Researcher: The binder covers a largely helical surface of the YlbF family regulator from Streptococcus suis, where hydrophobic side chains lie among charged ones. The binder is an 82-residue miniprotein.

The target sequence is: MELWKDAIYEVLRTFKSSDLMANYTLTLEAVKNDLKSKQLLDDYRRMGIDIRRREQFNKFVSEEEYRIYNEAAENLSQDNILTKFLEYDNQMVDFIEHLDKAIRNCIKEEFTTVYGDNQEQ

The starting binder is: SIDFYDLSDDEEDIEEFKEEVKDYLEDEYGVDFEDEDKEELLEDFVEVIADFVNFFKSIGFILSNDPAQIVLRPFIIHIVNN

Computed backbone of the complex, before any changes:
């Protein structure tokens, strides 16, 4: 039995039945059914993926590119359909970040038990 | 760091990703992949991370690379201890 695999699939199983997933998918479907909202989101996401990929590989991203991306984010917030979706999209991001932090804390505690070394808050 | 944005169903991309993870584990944690048991664990990881990433893709959520480490971190603990 591999506990790490079971833990990952249990997270997915639990999340599949959550209110957060239901509301995320419902509001995203509303975005997809509105041509303007869909185009705004697609453009924003394309910019975001490109910027994050370049950051991950230590490639240059200009201040102008960050500014354009931030302006695109503000434009999304002016759209009522997108505002509802973004509420749940942000909650998805927050959930994933908190889960990652919880796992990192468990790993640090395990290393501290074995090696007596705590590298991270 | 490992890039999860390009993970796909394409067998060639999956093999490239696997080699990235292998190099990372050798460099950072000293895992010896001459050990066939370690290679099997790596194959299991690739399966699990693909399922995890593809789940979020299927619902239209863009999973960034940093939070995708959720799967890698427990796997590191497992492969280092076995």
């Amino acid at each position: 039995m591999e506990l790490w695999k079971d833990a990952i699939y249990e997270v997915l199983r639990t999340f599949k039945s959550s209110d957060l997933m239901a509301n995320y998918t419902l509001t995203l479907e509303a975005v997809k059914n509105d041509l303007k909202s869909k185009q705004l989101l697609d453009d924003y996401r394309r910019m975001g993926i490109d910027i994050r990929r370049r950051e991950q590989f230590n490639k240059f991203v200009s201040e102008e590119e960050y500014r354009i991306y931030n302006e695109a984010a503000e434009n999304l917030s002016q759209d009522n359909i997108l505002t509802k979706f973004l509420e749940y999209d942000n909650q998805m991001v927050d959930f994933i970040e908190h889960l990652d932090k919880a796992i990192r804390n468990c790993i640090k505690e395990e290393f501290t038990t074995v090696y007596g070394d705590n590298q991270e808050q | 760091s490992i890039d999860f944005y390009d993970l796909s169903d394409d067998e060639e991309d999956i093999e490239e990703f696997k080699e990235e993870v292998k190099d990372y584990l050798e460099d950072e944690y000293g895992v010896d992949f001459e050990d066939e048991d370690k290679e099997e664990l790596l194959e299991d990881f690739v399966e699990v991370i693909a399922d995890f990433v593809n789940f979020f893709k299927s619902i239209g959520f863009i999973l960034s690379n940093d939070p995708a480490q959720i799967v890698l971190r427990p796997f590191i603990i497992h492969i280092v201890n076995n």

Modeller: All structures and changes in binding here are computed, and none is measured. Each design is compared with the baseline, the best binder so far, and substitutions are always in the binder.

Researcher: What about leucine 41 to phenylalanine with leucine 63 to tyrosine? Leu41, in helix 2, only grazes target Glu2, and Leu63, in a loop, rests on target Ile96.

Modeller: That design is predicted to bind worse. Phe41 reaches target Trp4, Ile107, Glu110 and Phe111, and Tyr63 meets target Val93 and hydrogen-bonds to Glu97. But the binder shifts and loses its salt bridge to target Arg53, so the larger rings may gain contacts at the expense of the overall fit.

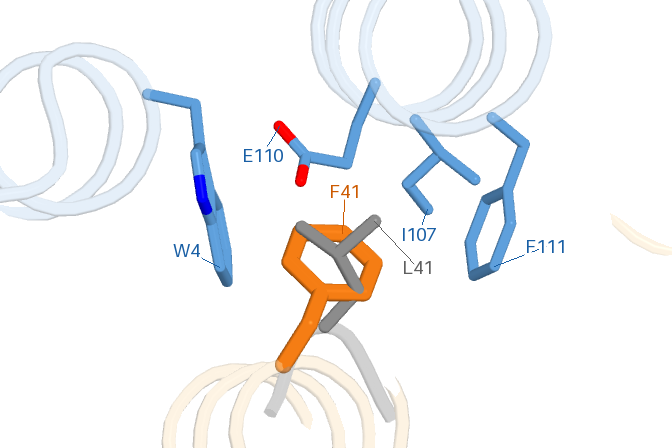
Leucine 41 to phenylalanine near target Trp4, Ile107, Glu110 and Phe111, with the old binder laid onto the new pose, the old side chain gray, the new orange and target residues blue. Each close-up shows one of several predicted models, with close polar atoms joined by dashes; the description keeps to bonds found in a majority of the models.

Researcher: And valine 48 to alanine with isoleucine 70 to alanine? Val48, in helix 2, sits against target Trp4, Lys5, Ile8 and Tyr9, and Ile70, in helix 3, against target Leu99, Asp100 and Ile103.

Modeller: It ranks far lower, with no reliable placement on the target. Trimming both side chains to methyl groups probably leaves gaps, though their effects can't be separated.

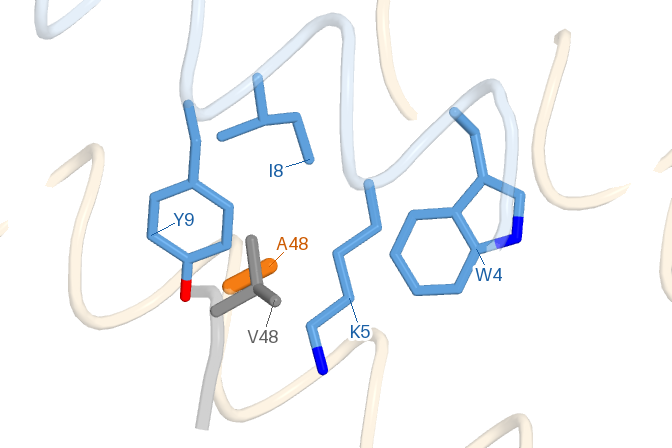
Valine 48 to alanine, with target Trp4, Lys5, Ile8 and Tyr9.

Researcher: Take leucine 41 to arginine with phenylalanine 61 to glutamine. Leu41 is at the fringe, while Phe61, in the loop, lies against target Tyr24, Met92 and Val93.

Modeller: The predicted loss is large, and the binding geometry becomes uncertain. A polar amide seems a poor replacement for a ring on that hydrophobic patch, but Arg41 may contribute.

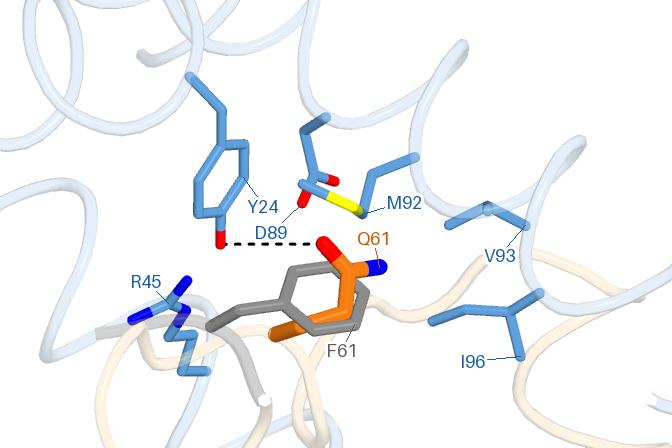
Phenylalanine 61 to glutamine, with target Tyr24, Arg45, Asp89, Met92, Val93 and Ile96.

Researcher: How about phenylalanine 56 to leucine with histidine 78 to leucine? Phe56, in helix 2, contacts target Leu12, Phe15, Met92 and Ile96, and His78, in helix 3, leans on target Trp4.

Modeller: This comes out far behind in the prediction, without a dependable pose. Leucine is hydrophobic too, but may be unable to fill the space Phe56 occupies. The histidine's share is unknown.

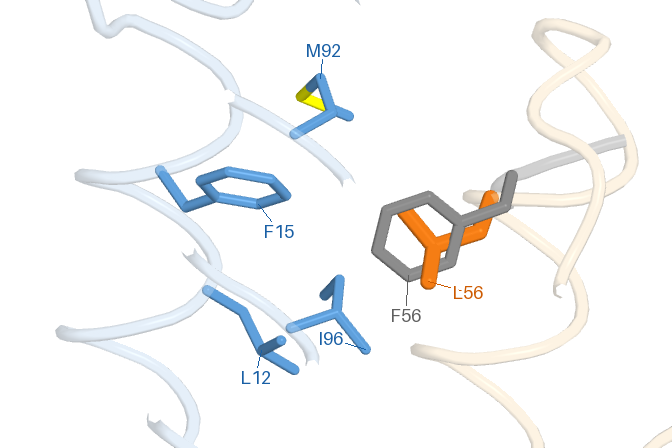
Phenylalanine 56 to leucine, with target Leu12, Phe15, Met92 and Ile96.

Researcher: Suppose we pair isoleucine 62 to aspartate with histidine 78 to valine. Ile62, in the loop, touches target Arg45 and Ile49, and His78 touches target Trp4.

Modeller: It ranks about level, and the baseline stays. Asp62 keeps contact with target Arg45, and Val78 meets target Phe111. The binder shifts, gaining salt bridges to target Arg53 and Lys5 while shedding some hydrophobic packing, and these changes may cancel.

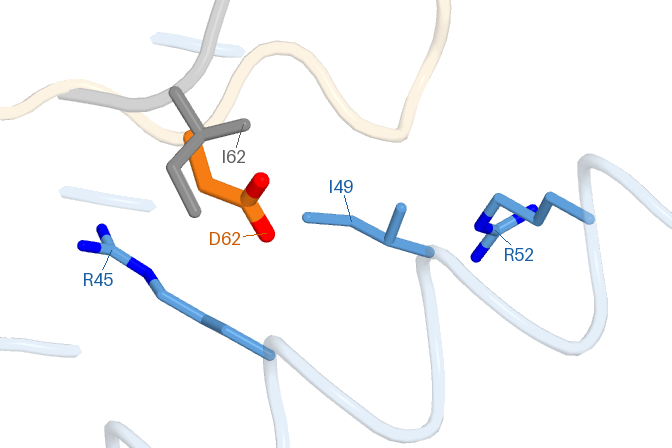
Isoleucine 62 to aspartate, with target Arg45, Ile49 and Arg52.

Researcher: What of aspartate 51 to alanine with isoleucine 62 to lysine? Asp51, in helix 2, hydrogen-bonds to target Tyr9, and Ile62 sits by target Arg45 and Ile49.

Modeller: Together they are predicted to impair binding severely, leaving no trustworthy pose. Alanine can't make that side-chain hydrogen bond, and lysine brings positive charge near an arginine. Either could be responsible.

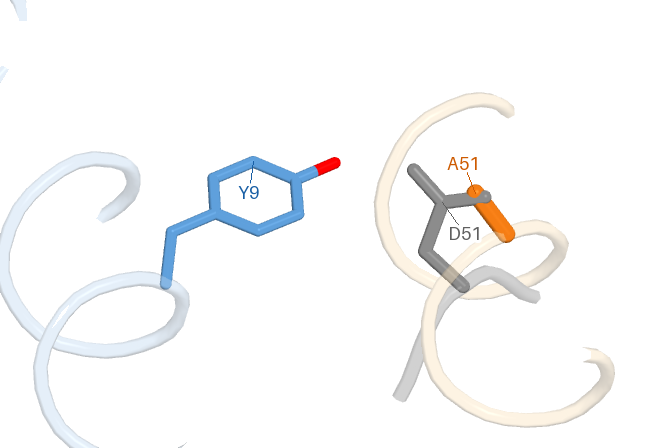
Aspartate 51 to alanine beside target Tyr9, with the variant laid onto the earlier design's pose.

Researcher: Consider aspartate 6 to glutamate with arginine 73 to asparagine. Asp6, in the opening loop, forms a salt bridge with target Arg53. Arg73, in helix 3, forms one with target Asp100 and lies along Ile103, Arg104 and Ile107.

Modeller: The pair ranks lower, and the pose shifts. Glu6 preserves its salt bridge, whereas Asn73 only brushes target Arg104. Losing arginine's reach and charge is the likelier cause.

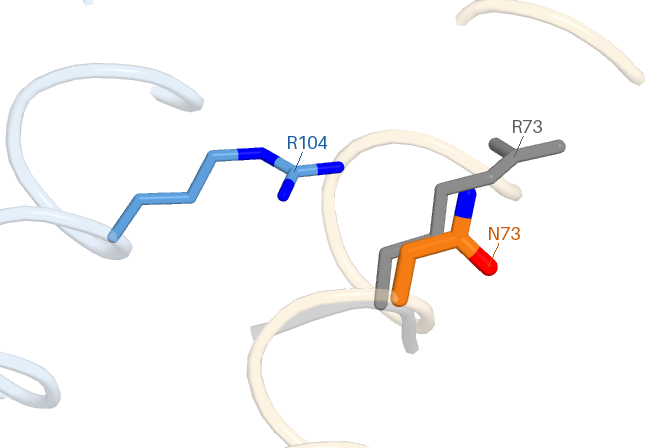
Arginine 73 to asparagine near target Arg104, with the old binder laid onto the new pose.

Researcher: What does isoleucine 62 to leucine do alone, where the old side chain meets target Arg45 and Ile49?

Modeller: It is predicted to bind much worse, with no convincing placement. The contacts don't explain this, since aspartate was tolerated here alongside Val78. Local shape may matter more than hydrophobicity.

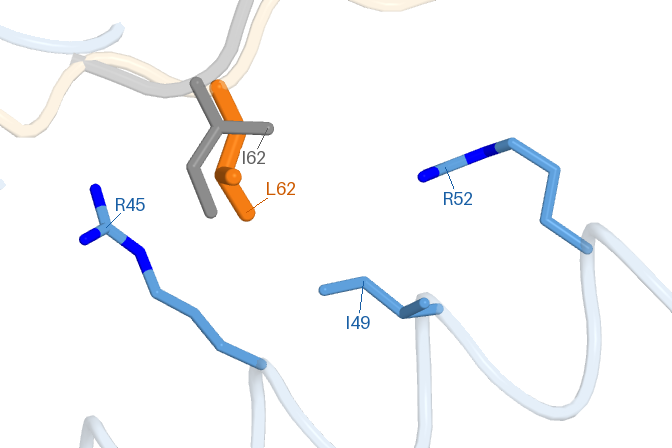
Isoleucine 62 to leucine, with target Arg45, Ile49 and Arg52.

Researcher: And aspartate 44 to glutamate with phenylalanine 56 to leucine? Asp44, in helix 2, makes a salt bridge with target Lys5, close to the negative Glu2. Phe56 sits among target Leu12, Phe15, Met92 and Ile96.

Modeller: That is a large predicted loss, and the pose is unresolved. Both designs containing Leu56 fare this way, which casts suspicion on removing the ring, although neither isolates it.

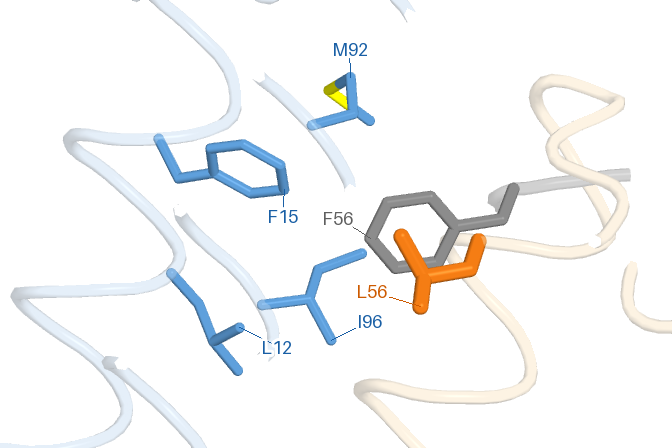
Phenylalanine 56 to leucine, with target Leu12, Phe15, Met92 and Ile96.

Researcher: What happens with isoleucine 77 to threonine? Ile77, in helix 3, nestles against target Ile107, Glu110 and Phe111.

Modeller: The design falls far behind in the prediction. Thr77 holds no lasting contact, the binder moves, and Arg73 loses its salt bridge to target Asp100. A larger, nonpolar side chain here probably anchors the helix.

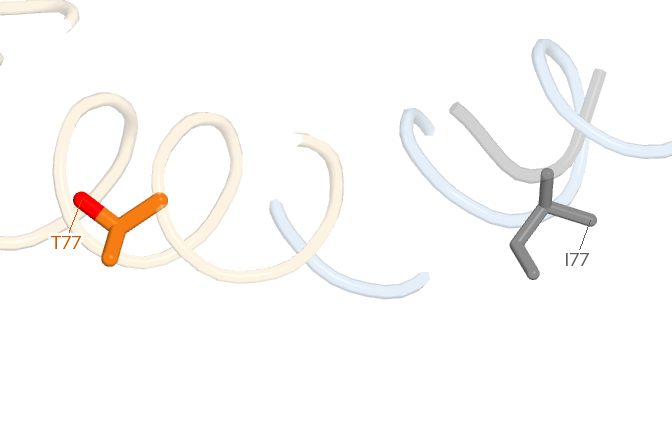
Isoleucine 77 to threonine, with the old binder laid onto the new pose and no target residue close enough to draw.

Researcher: What about aspartate 44 to alanine, at the position that pairs with target Lys5 near Glu2?

Modeller: It ranks much lower. Ala44 touches target Trp4, and binder Glu47 takes over the pairing with Lys5. The pose shifts, and the binder's loop loses contacts with target Arg45, Ile49 and Ile96. Asp44 may help hold the binder in register.

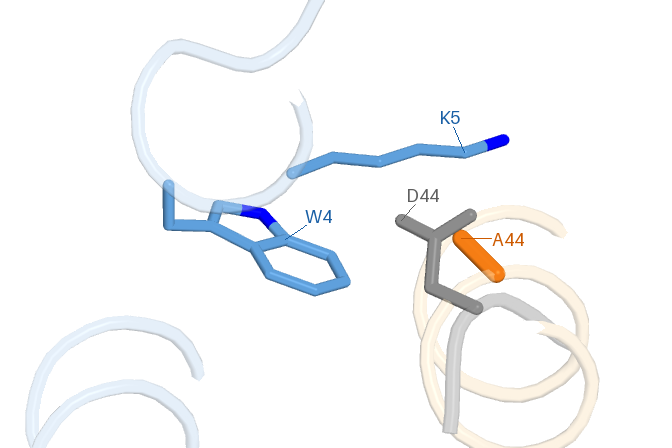
Aspartate 44 to alanine near target Trp4 and Lys5, with the old binder laid onto the new pose.

Researcher: How about proline 67 to leucine? Pro67, early in helix 3, has no consistent contact with the target.

Modeller: It is predicted to bind better and becomes the baseline. Leu67 reaches target Val93, Ile96 and Glu97, and the binder's N-terminus gains contacts with target Gln56 and Phe57, though Ile70 loses some packing. Reaching an unused surface probably helps, and removing proline's backbone constraint may too.

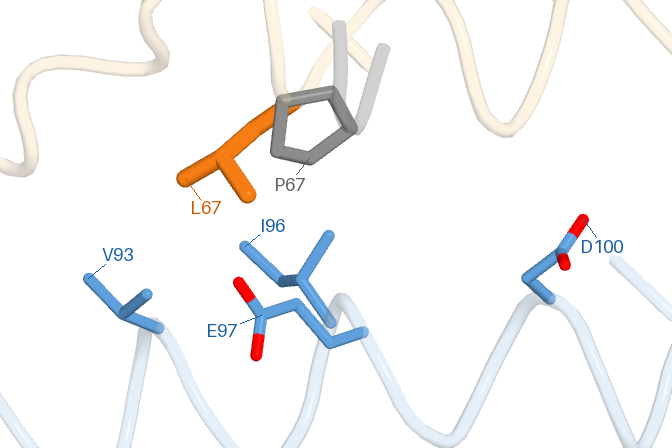
Proline 67 to leucine, with target Val93, Ile96, Glu97 and Asp100.

Researcher: Take leucine 41 to aspartate with asparagine 65 to glutamine. Leu41 now has no regular target contact, while Asn65, in helix 3, lies against target Gln56 and hydrogen-bonds to it.

Modeller: This comes out behind in the prediction. Asp41 skims target Trp4. Gln65 keeps the hydrogen bond but not the packing, and the binder's first two residues lose their hold on target Gln56 and Phe57. The longer amide may disturb that corner, though Asp41 could also matter.

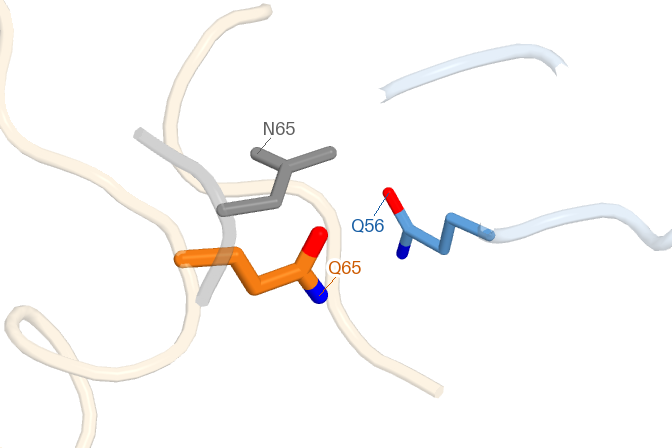
Asparagine 65 to glutamine, with target Gln56.

Researcher: And glutamate 39 to leucine with leucine 67 to glutamine? Glu39, in helix 2, makes no stable target contact, and Leu67 touches target Val93, Ile96 and Glu97.

Modeller: That is a predicted gain, and both enter the baseline. Leu39 stays off the target, Gln67 retains contact with target Ile96, and binder Ile59 and Ile70 pick up target Met21 and Leu99, respectively. The contacts don't show which substitution helps, but position 67 apparently needn't be hydrophobic.

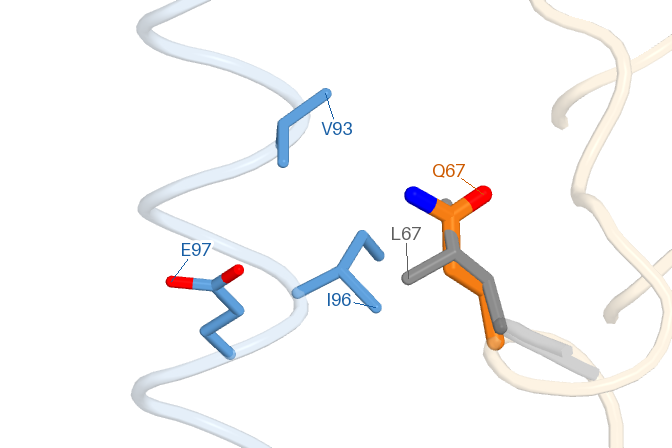
Leucine 67 to glutamine, with target Val93, Ile96 and Glu97.

Researcher: Suppose we combine aspartate 6 to lysine with phenylalanine 61 to glutamate. Asp6 pairs with target Arg53, and Phe61 covers target Tyr24, Met92 and Val93.

Modeller: The design ranks far lower and has no credible pose. Lys6 could repel the arginine, and Glu61 would put a charge on a hydrophobic patch. Both polar replacements of Phe61 accompany large losses, suggesting the ring matters.

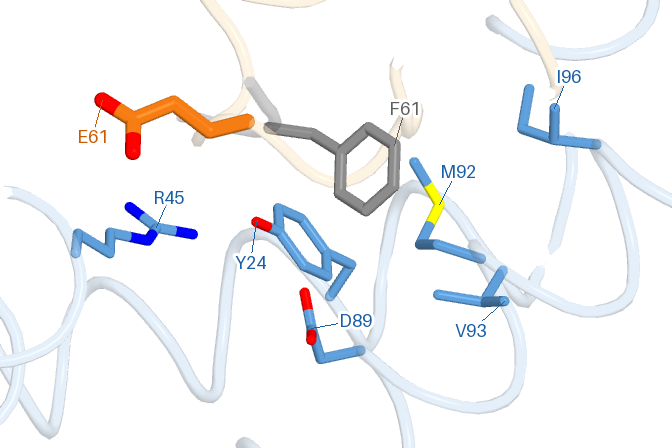
Phenylalanine 61 to glutamate near target Tyr24, Arg45, Asp89, Met92, Val93 and Ile96, with the variant laid onto the earlier design's pose.

Researcher: What does arginine 73 to proline do? Arg73 pairs with target Asp100, close to the similarly charged Arg104.

Modeller: It is predicted to impair binding greatly. Pro73 scarcely reaches either residue, and the binder shifts, losing N-terminal contacts with target Arg53, Gln56 and Phe57. The missing salt bridge probably counts, and proline may also distort the helix.

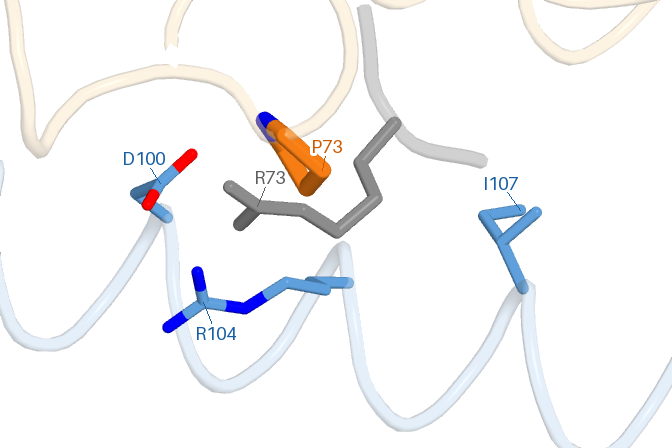
Arginine 73 to proline, with target Asp100, Arg104 and Ile107.

Researcher: Consider aspartate 6 to tyrosine with phenylalanine 75 to leucine. Asp6 has its salt bridge to target Arg53, and Phe75, in helix 3, now only grazes target Trp4.

Modeller: This comes out ahead in the prediction, so both join the baseline. Tyr6 has no persistent target contact, and Leu75 just brushes target Met1. Binder Phe45 gains packing on target Lys5 and Ile8, so the benefit may be indirect, though neither substitution can be credited alone. Binder Asp3 still pairs with Arg53, perhaps making Asp6 dispensable.

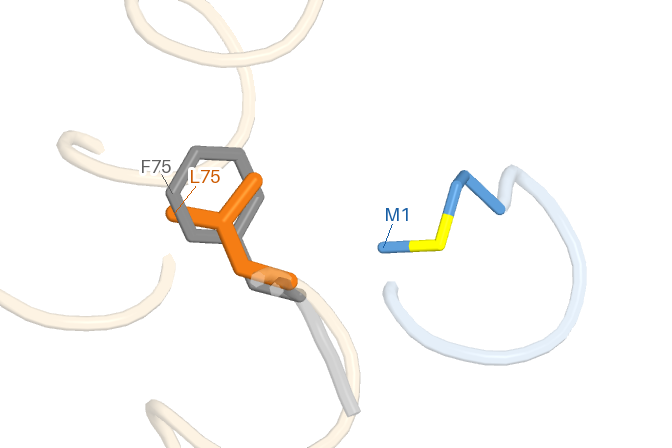
Phenylalanine 75 to leucine, with target Met1.

Researcher: What of leucine 63 to tryptophan with arginine 73 to serine? Leu63 rests on target Ile96, and Arg73 pairs with target Asp100 while lying against Arg104.

Modeller: It is predicted to bind far worse. Trp63 still touches Ile96, but Ser73 offers Asp100 only a hydrogen bond, and some N-terminal contacts disappear. Every replacement of Arg73 accompanies a loss, which suggests its length and charge are useful, though tryptophan's bulk may add to this one.

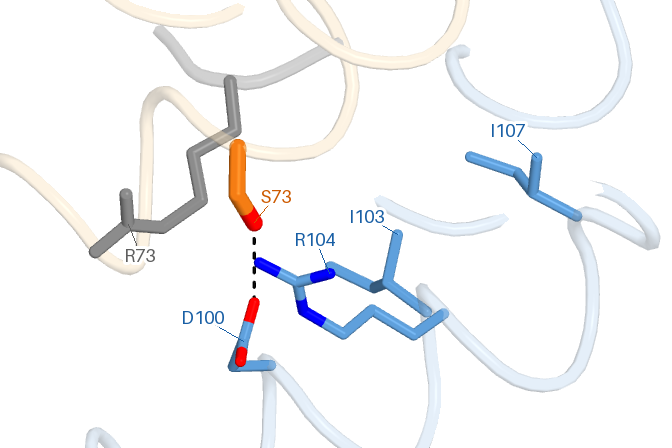
Arginine 73 to serine, with target Asp100, Ile103, Arg104 and Ile107.

Researcher: And aspartate 3 to asparagine with isoleucine 70 to threonine? Asp3 pairs with target Arg53 and touches Phe57, and Ile70 lies against target Leu99, Asp100 and Ile103.

Modeller: The predicted loss is large. Asn3 loses both contacts and merely skims target Gln56. Thr70 hydrogen-bonds to target Asp100 but no longer reaches Ile103. The lost charge and the reduced hydrophobic packing are both plausible causes.

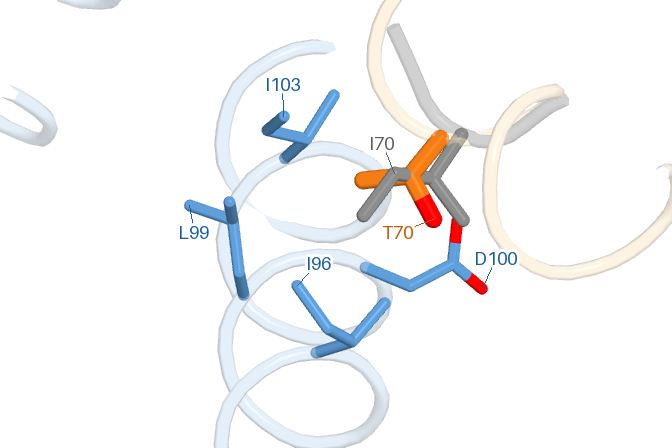
Isoleucine 70 to threonine, with target Ile96, Leu99, Asp100 and Ile103.

Researcher: Which design is best overall?

Modeller: The one carrying aspartate 6 to tyrosine, glutamate 39 to leucine, proline 67 to glutamine and phenylalanine 75 to leucine. It is predicted to bind far better than the start, with a confidently modelled interface.

Its sequence is: SIDFYYLSDDEEDIEEFKEEVKDYLEDEYGVDFEDEDKLELLEDFVEVIADFVNFFKSIGFILSNDQAQIVLRPLIIHIVNN

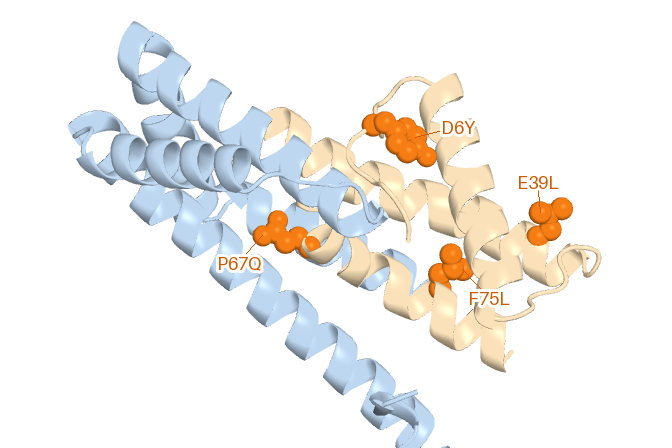
The whole final complex, with the target pale blue, the binder pale orange and side chains that differ from the start as orange spheres.

Researcher: So what does this target want from a binder?

Modeller: The predictions favor a broad hydrophobic face. Binder Phe45, Val48, Phe52, Phe55 and Phe56 cover the target from Trp4 to Phe15, Phe61 lies on target Tyr24, Met92 and Val93, and Ile70 and Ile77 follow the target helix from Leu99 to Phe111. Of these, only Ile77 is substituted alone, and Phe45, Phe52 and Phe55 are untested.

Around that face, they favor a long, positive side chain at binder position 73 for target Asp100, aspartate at 44 and, less certainly, aspartates at 3 and 51 for target Arg53 and Tyr9. At binder position 67, leucine or glutamine can reach target Ile96. The predictions argue against shrinking the hydrophobic anchors or making them polar, against proline at 73, and against assuming that a similar side chain is safe, as leucine at 62 shows.